Interviewer: The binder covers a helical, largely hydrophobic surface, bordered by polar and positively charged side chains, on Vacuolar protein-sorting-associated protein 24 from Mucoromycota.

The target sequence is: MASTIKSSYESIQRFFGKQTPEEMVRKWRLEINSQQRALDRQKRNIETEEKKVHLSIKQIAKKGDIKTCKMLAKELVRSRRQKDRIVTSKAQLNSISMQLQHQLCMKKKKKRLWVLGAIVLFTLSHG

The starting design, a 94-residue minibinder, is: SLAQVVRMANGQAGLLRNHFAAIPGVDPDEIEELARIFAAAYLLIADDDATPDDYRALMRRMRRAIRAVKEPRIRKVLQQIYLVVREQLEDLEN

Structure prediction before any mutation:
Amino acid sequence: MASTIKSSYESIQRFFGKQTPEEMVRKWRLEINSQQRALDRQKRNIETEEKKVHLSIKQIAKKGDIKTCKMLAKELVRSRRQKDRIVTSKAQLNSISMQLQHQLCMKKKKKRLWVLGAIVLFTLSHG
Amino acid sequence: SLAQVVRMANGQAGLLRNHFAAIPGVDPDEIEELARIFAAAYLLIADDDATPDDYRALMRRMRRAIRAVKEPRIRKVLQQIYLVVREQLEDLEN
């Protein structure tokens, strides 16, 4: 193994390996809240752009430009797909949030599962 | 319960997937392979009945992915997961 890989792994272990299960849950909650806020910002940005596209469609339809209206309608479909992905991501975060209290009882027995969680948190923060 | 473990594995894999999907130019196939490997590693370590051969099979898949991946940030995460899986295999065999 390259020394860089081992050094990164040791940094992750140092970040999480001395912490109580309660501190790990708190760090997960902070990261979940941060990700929830980011997803909410993305959703608001998408909705703002959707409103602009809806207004453009109304004006261009009055001109009879069917080709441009179809192109803008495709953009709205793409936009809805992006919003569906946000809904899925928020549901995944909510599932993790609901499981955090349960995790307090588990982690002393399966330290490797805690390290996998630390890899995720480190990646989201630094990567 | 098994259902809860599966939800945790898929949820965390989903966070990795979403993180890399937001980075321009990252191959979606590499993102999906990372997410699937993470979930497989999580479930494997959580499985009290998993055998050393199960671990060795996943480690072979991971070595292939580490060689093939072009995105350095994905390779780094795969290597970190690999070390965790290897350490668990060492514990199982000792």

What kind of evidence do we have?

Designer: Nothing is measured in the lab; all structures and effects on binding are computed. Binder helices 1, 2 and 4 meet the target, and each mutant is compared with the baseline, the best design so far.

Interviewer: What happens with H to F at position 19 and Q to L at position 80?

Designer: The mutant scores level with the baseline, which stays. In helix 1, F19 keeps the histidine's neighbours, target T123, L124 and G127, but loses its hydrogen bond to the G127 backbone. In helix 4, L80 adds target S8 and Y9 to I12 and I119. The gains and loss may cancel.

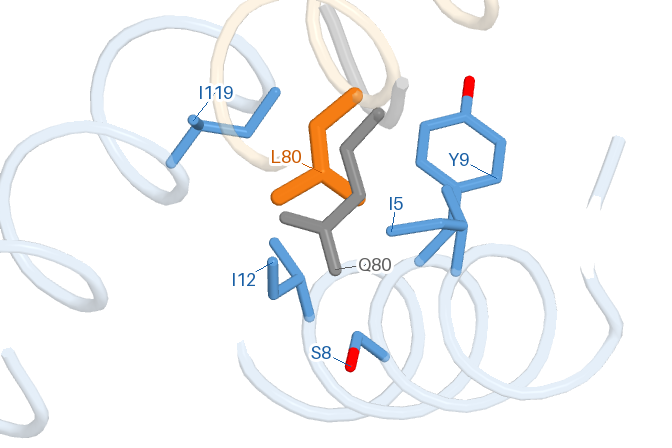
Q to L at position 80 near target I5, S8, Y9, I12 and I119, with the old side chain gray, the new one orange and target residues blue. Dashes in these pictures mark polar contacts in a single prediction; some don't hold up in repeat predictions, and the text doesn't count them.

Interviewer: And Q to W at position 12, in helix 1, with V to F at position 84, in helix 4?

Designer: The calculation has no preference, so neither is kept. Q12 only grazes a hydrophobic patch, whereas W12 settles against target W28, I96, G117, V120 and L121. F84 keeps the valine's partners, target Y9, R112, V115 and L116. Binder E87 and D91 lose their salt bridges to target R112, perhaps offsetting the packing.

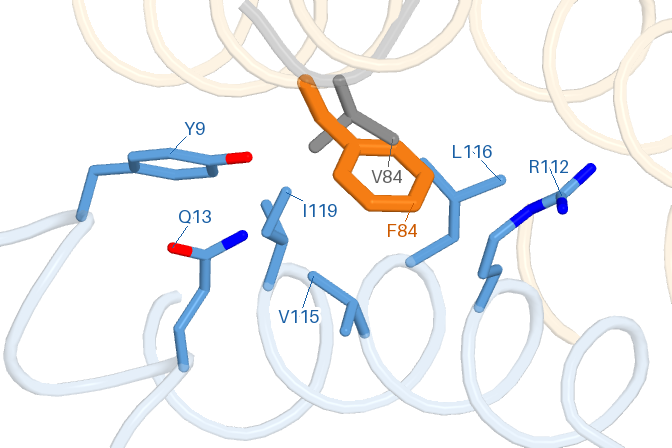
V to F at position 84 beside target Y9, Q13, R112, V115, L116 and I119.

Interviewer: What about F to L at position 38, in helix 2, with V to M at position 84?

Designer: That comes out behind in the prediction. Both original residues touch target L116, and F38 also covers V120. The mutant cannot be placed reliably, so contacts cannot tell us which change is responsible.

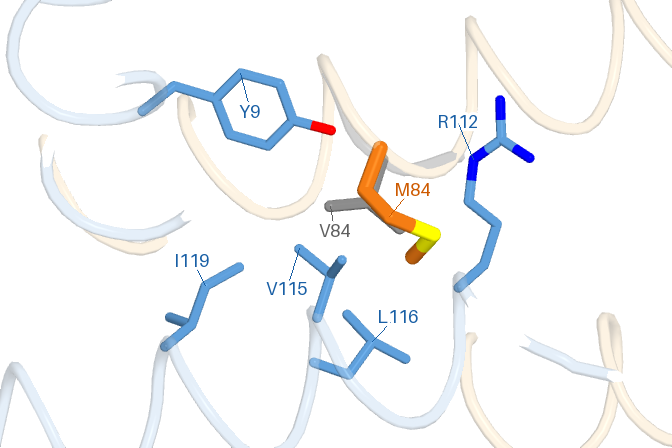
V to M at position 84, laid onto the earlier design's pose, with target Y9, R112, V115, L116 and I119.

Interviewer: How does Q to W at position 12 fare alone?

Designer: It is a predicted tie, and is not kept. The large ring again fills out the patch around target W28, I96 and V120, and binder L15 gains a backbone hydrogen bond to target Q92. The contacts don't explain why this brings no advantage.

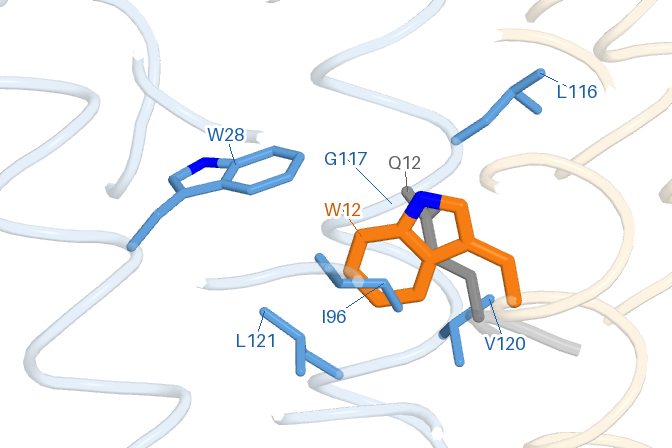
Q to W at position 12 among target W28, I96, L116, G117, V120 and L121.

Interviewer: Suppose we take Q to F at position 12, with Q to E at position 79, in helix 4?

Designer: This scores about even, leaving the baseline in place. F12 covers much the same patch as tryptophan, short of target L121. E79 leans on target I5 just as glutamine does, with no salt bridge for its new charge.

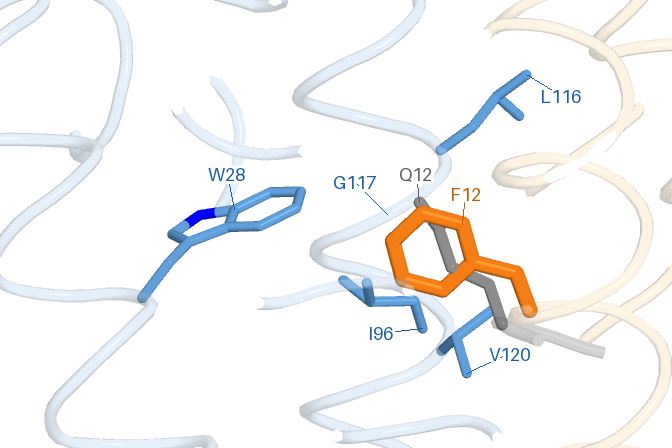
Q to F at position 12 facing target W28, I96, L116, G117 and V120.

Interviewer: What of G to A at position 11, V to F at position 84 and Q to E at position 88?

Designer: That is a predicted gain, and becomes the baseline. G11 hardly reaches target Q92, while alanine, which also suits helix 1 better, rests against Q92 and I96. F84 lies along target R112, V115 and L116, leaving Y9. In helix 4, E88 turns a faint contact with target R112 into a salt bridge, though binder D91 loses its own. No change can take sole credit.

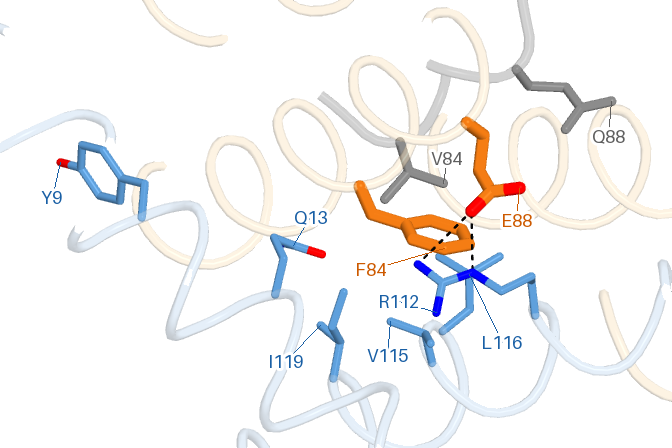
V to F at position 84 and Q to E at position 88, with target Y9, Q13, R112, V115, L116 and I119.

Interviewer: And L to V at position 16, in helix 1?

Designer: The calculation strongly disfavors it, and it is dropped. L16 sits against target V120 and T123; with valine, no dependable binding arrangement emerges. A shorter, beta-branched side chain may fit poorly and weaken the helix.

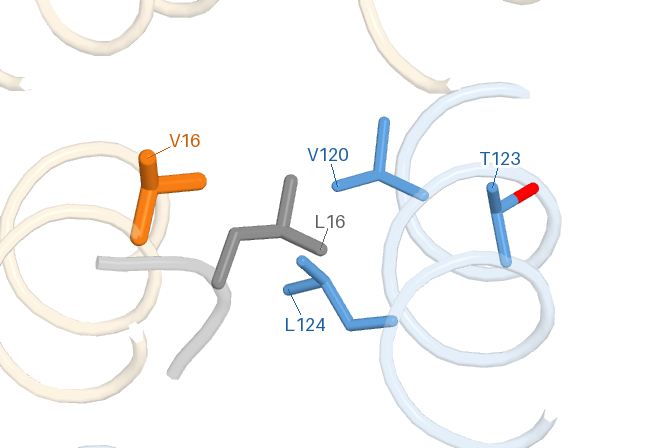
L to V at position 16 near target V120, T123 and L124.

Interviewer: How about G to S at position 14, L to I at position 15 and E to N at position 87?

Designer: The mutant scores far below the baseline. S14 gains a hydrogen bond to target Q92. But L15, in helix 1, spans target W28, Q92, L93, I96 and V120, and isoleucine keeps only L93 and I96 while picking up L124. N87 trades the salt bridge with target R112 for a hydrogen bond to Y9. Either loss could matter.

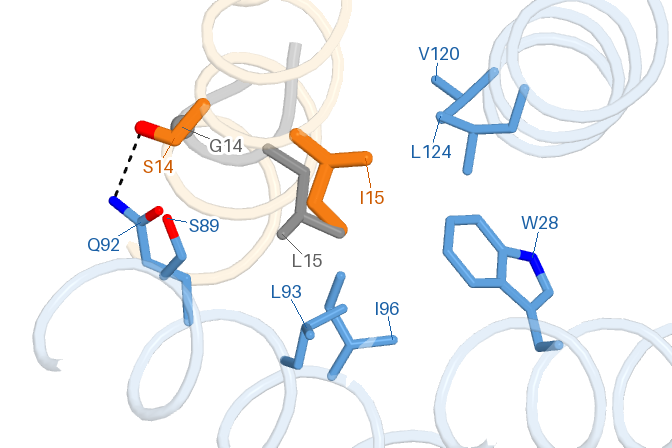
L to I at position 15 and G to S at position 14, with target W28, S89, Q92, L93, I96, V120 and L124.

Interviewer: What does I to T at position 23, in a loop, do with F to L at position 84?

Designer: The prediction hardly moves, so the baseline holds. T23 gives up a marginal contact with target G127. L84 keeps the phenylalanine's partners and adds target Y9, suggesting that this position needn't be aromatic.

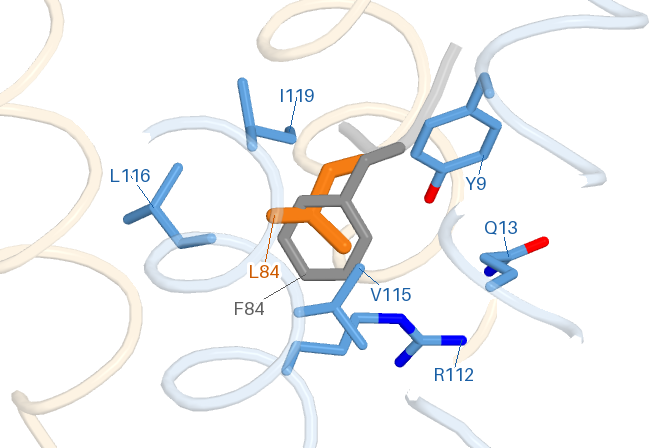
F to L at position 84 beside target Y9, Q13, R112, V115, L116 and I119.

Interviewer: And L to Q at position 15 with F to M at position 84?

Designer: A large predicted loss rules that pair out. Q15 abandons the leucine's contacts and touches only target L124, while M84 exchanges target V115 for Y9. A polar amide probably suits the greasy site at 15 poorly, though methionine may contribute.

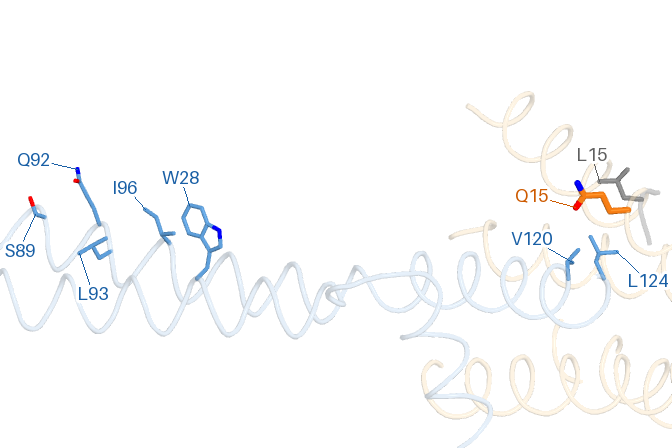
L to Q at position 15 amid target W28, S89, Q92, L93, I96, V120 and L124.

Interviewer: What about N to D at position 18, A to K at position 21 and F to E at position 84?

Designer: They come out far behind in the prediction and are discarded. In helix 1, D18 loses the asparagine's hydrogen bonds to target S89 and Q92, and K21 loses the alanine's slight touch on R85. E84 forms a salt bridge with target R112 but puts charge against hydrophobic V115 and L116, which may be costly.

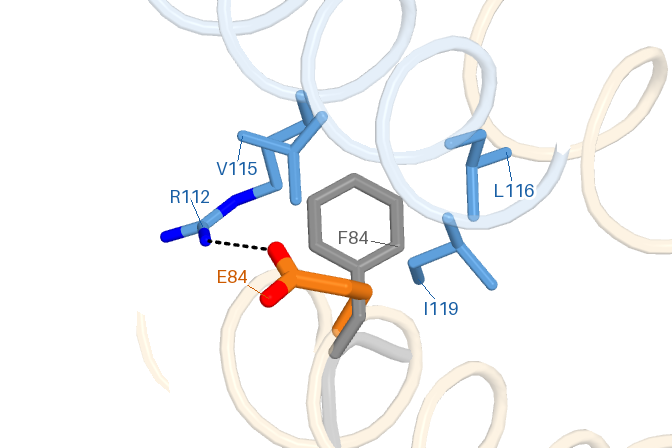
F to E at position 84, the old binder laid onto the new pose, with target R112, V115, L116 and I119.

Interviewer: How do L to Y at position 16 and D to L at position 48 fare?

Designer: This mutant scores below the baseline. Y16 still meets target V120 and T123, but binder L15 loses V120 and binder V77 loses T123, possibly through crowding. In a loop, L48 replaces salt bridges to target K107 and K109 with packing against K109 and K110, giving up a charge match.

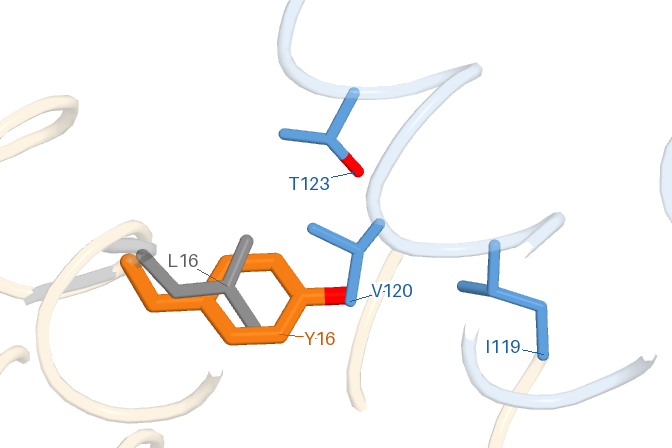
L to Y at position 16 near target I119, V120 and T123.

Interviewer: And M to A at position 8, A to S at position 22 and E to K at position 88?

Designer: The set is heavily disfavored by the calculation and left behind. In helix 1, M8 stretches across target I96, Q99 and Q103, whereas alanine just brushes Q99. Position 22 has no lasting contact either way. K88 replaces a salt bridge with like charge beside target R112. Lost packing and repulsion are both plausible causes.

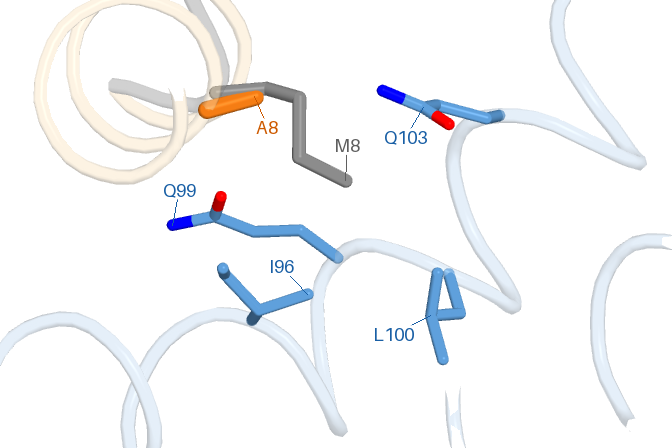
M to A at position 8 facing target I96, Q99, L100 and Q103.

Interviewer: What happens with M to L at position 8, L to V at position 15 and E to Y at position 87?

Designer: It scores well below the baseline, a large drop. The changes disturb two hydrophobic residues touching target I96 and remove a charge partner of R112. The modelled placement is too uncertain to read new contacts or apportion blame.

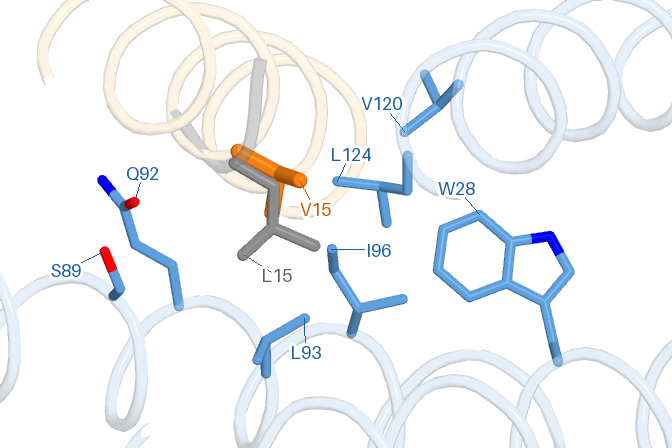
L to V at position 15 with target W28, S89, Q92, L93, I96, V120 and L124.

Interviewer: What about Q to W at position 12 on the current baseline?

Designer: It comes out ahead in the prediction and is carried forward. Q12 here touches target W28 and I96; tryptophan extends to G117, V120 and L121, plausibly burying more hydrophobic surface. Those same contacts give only a tie in the starting design, so the benefit seems to depend on the changes at 11, 84 or 88.

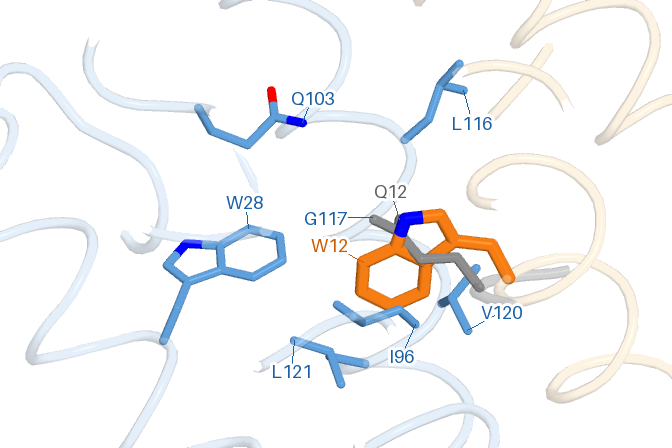
Q to W at position 12 among target W28, I96, Q103, L116, G117, V120 and L121.

Interviewer: And H to F at position 19 with Q to L at position 80, on this baseline?

Designer: The calculation favors the pair, and both are kept. F19 loses the hydrogen bond to target G127 but adds T123 to its packing. Q80 touches only target I119 here, while leucine also reaches S8, Y9 and I12. Both replace more polar side chains beside hydrophobic surface, and may have more to add here than in the starting design.

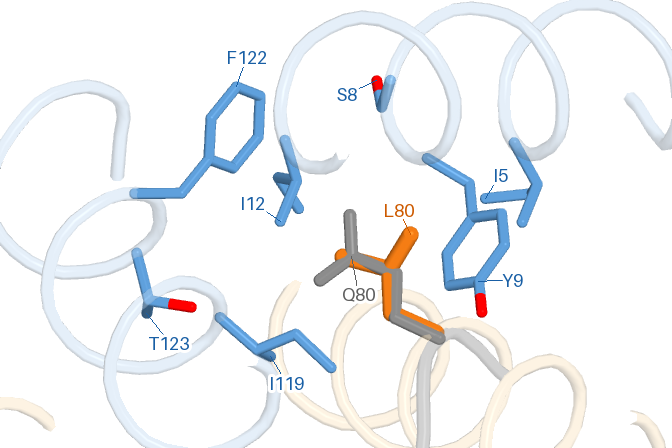
Q to L at position 80 near target I5, S8, Y9, I12, I119, F122 and T123.

Interviewer: What of L to R at position 2, in helix 1, with F to H at position 38?

Designer: Another predicted gain gives a new baseline. Position 2 makes no stable target contact before or after. H38 keeps the ring's packing against target L116 and V120 and adds a hydrogen bond to the L116 backbone. That bond may help, but its effect isn't separated from the arginine's.

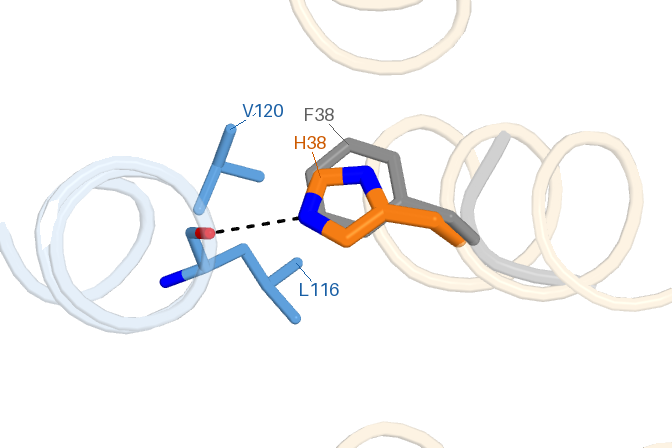
F to H at position 38 beside target L116 and V120.

Interviewer: Which design is best overall?

Designer: That one, which scores far above the start, with a confidently predicted interface. It carries R2, A11, W12, F19, H38, L80, F84 and E88.

Its sequence is: SRAQVVRMANAWAGLLRNFFAAIPGVDPDEIEELARIHAAAYLLIADDDATPDDYRALMRRMRRAIRAVKEPRIRKVLQLIYLFVREELEDLEN

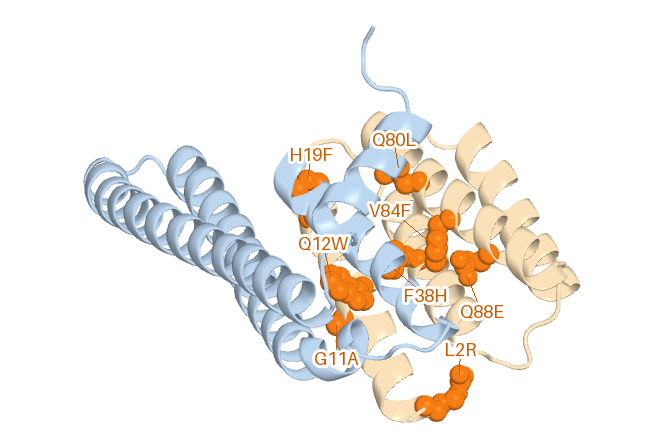
The final complex, with the target pale blue, the binder pale orange and side chains that differ from the start as orange spheres.

Interviewer: So what does this target want from a binder?

Designer: The predictions favor a broad hydrophobic face. On binder helix 1, that means M8, A11 and W12 around target I96, leucines at 15 and 16 against target V120, and F19 by target L124. Helix 2 offers a ring at 38, with histidine able to hydrogen bond. Helix 4 supplies L80 near target I12 and I119, and phenylalanine or leucine at 84 against target V115 and L116.

At the edges, they favor binder N18 bonding to target S89, D48 near the target's lysines, and E87 and E88 paired with target R112. They disfavor valine at 16. With less certainty, since these changes come in groups, they argue against replacing L15, shortening M8, putting charge at 84 or facing target R112 with a lysine.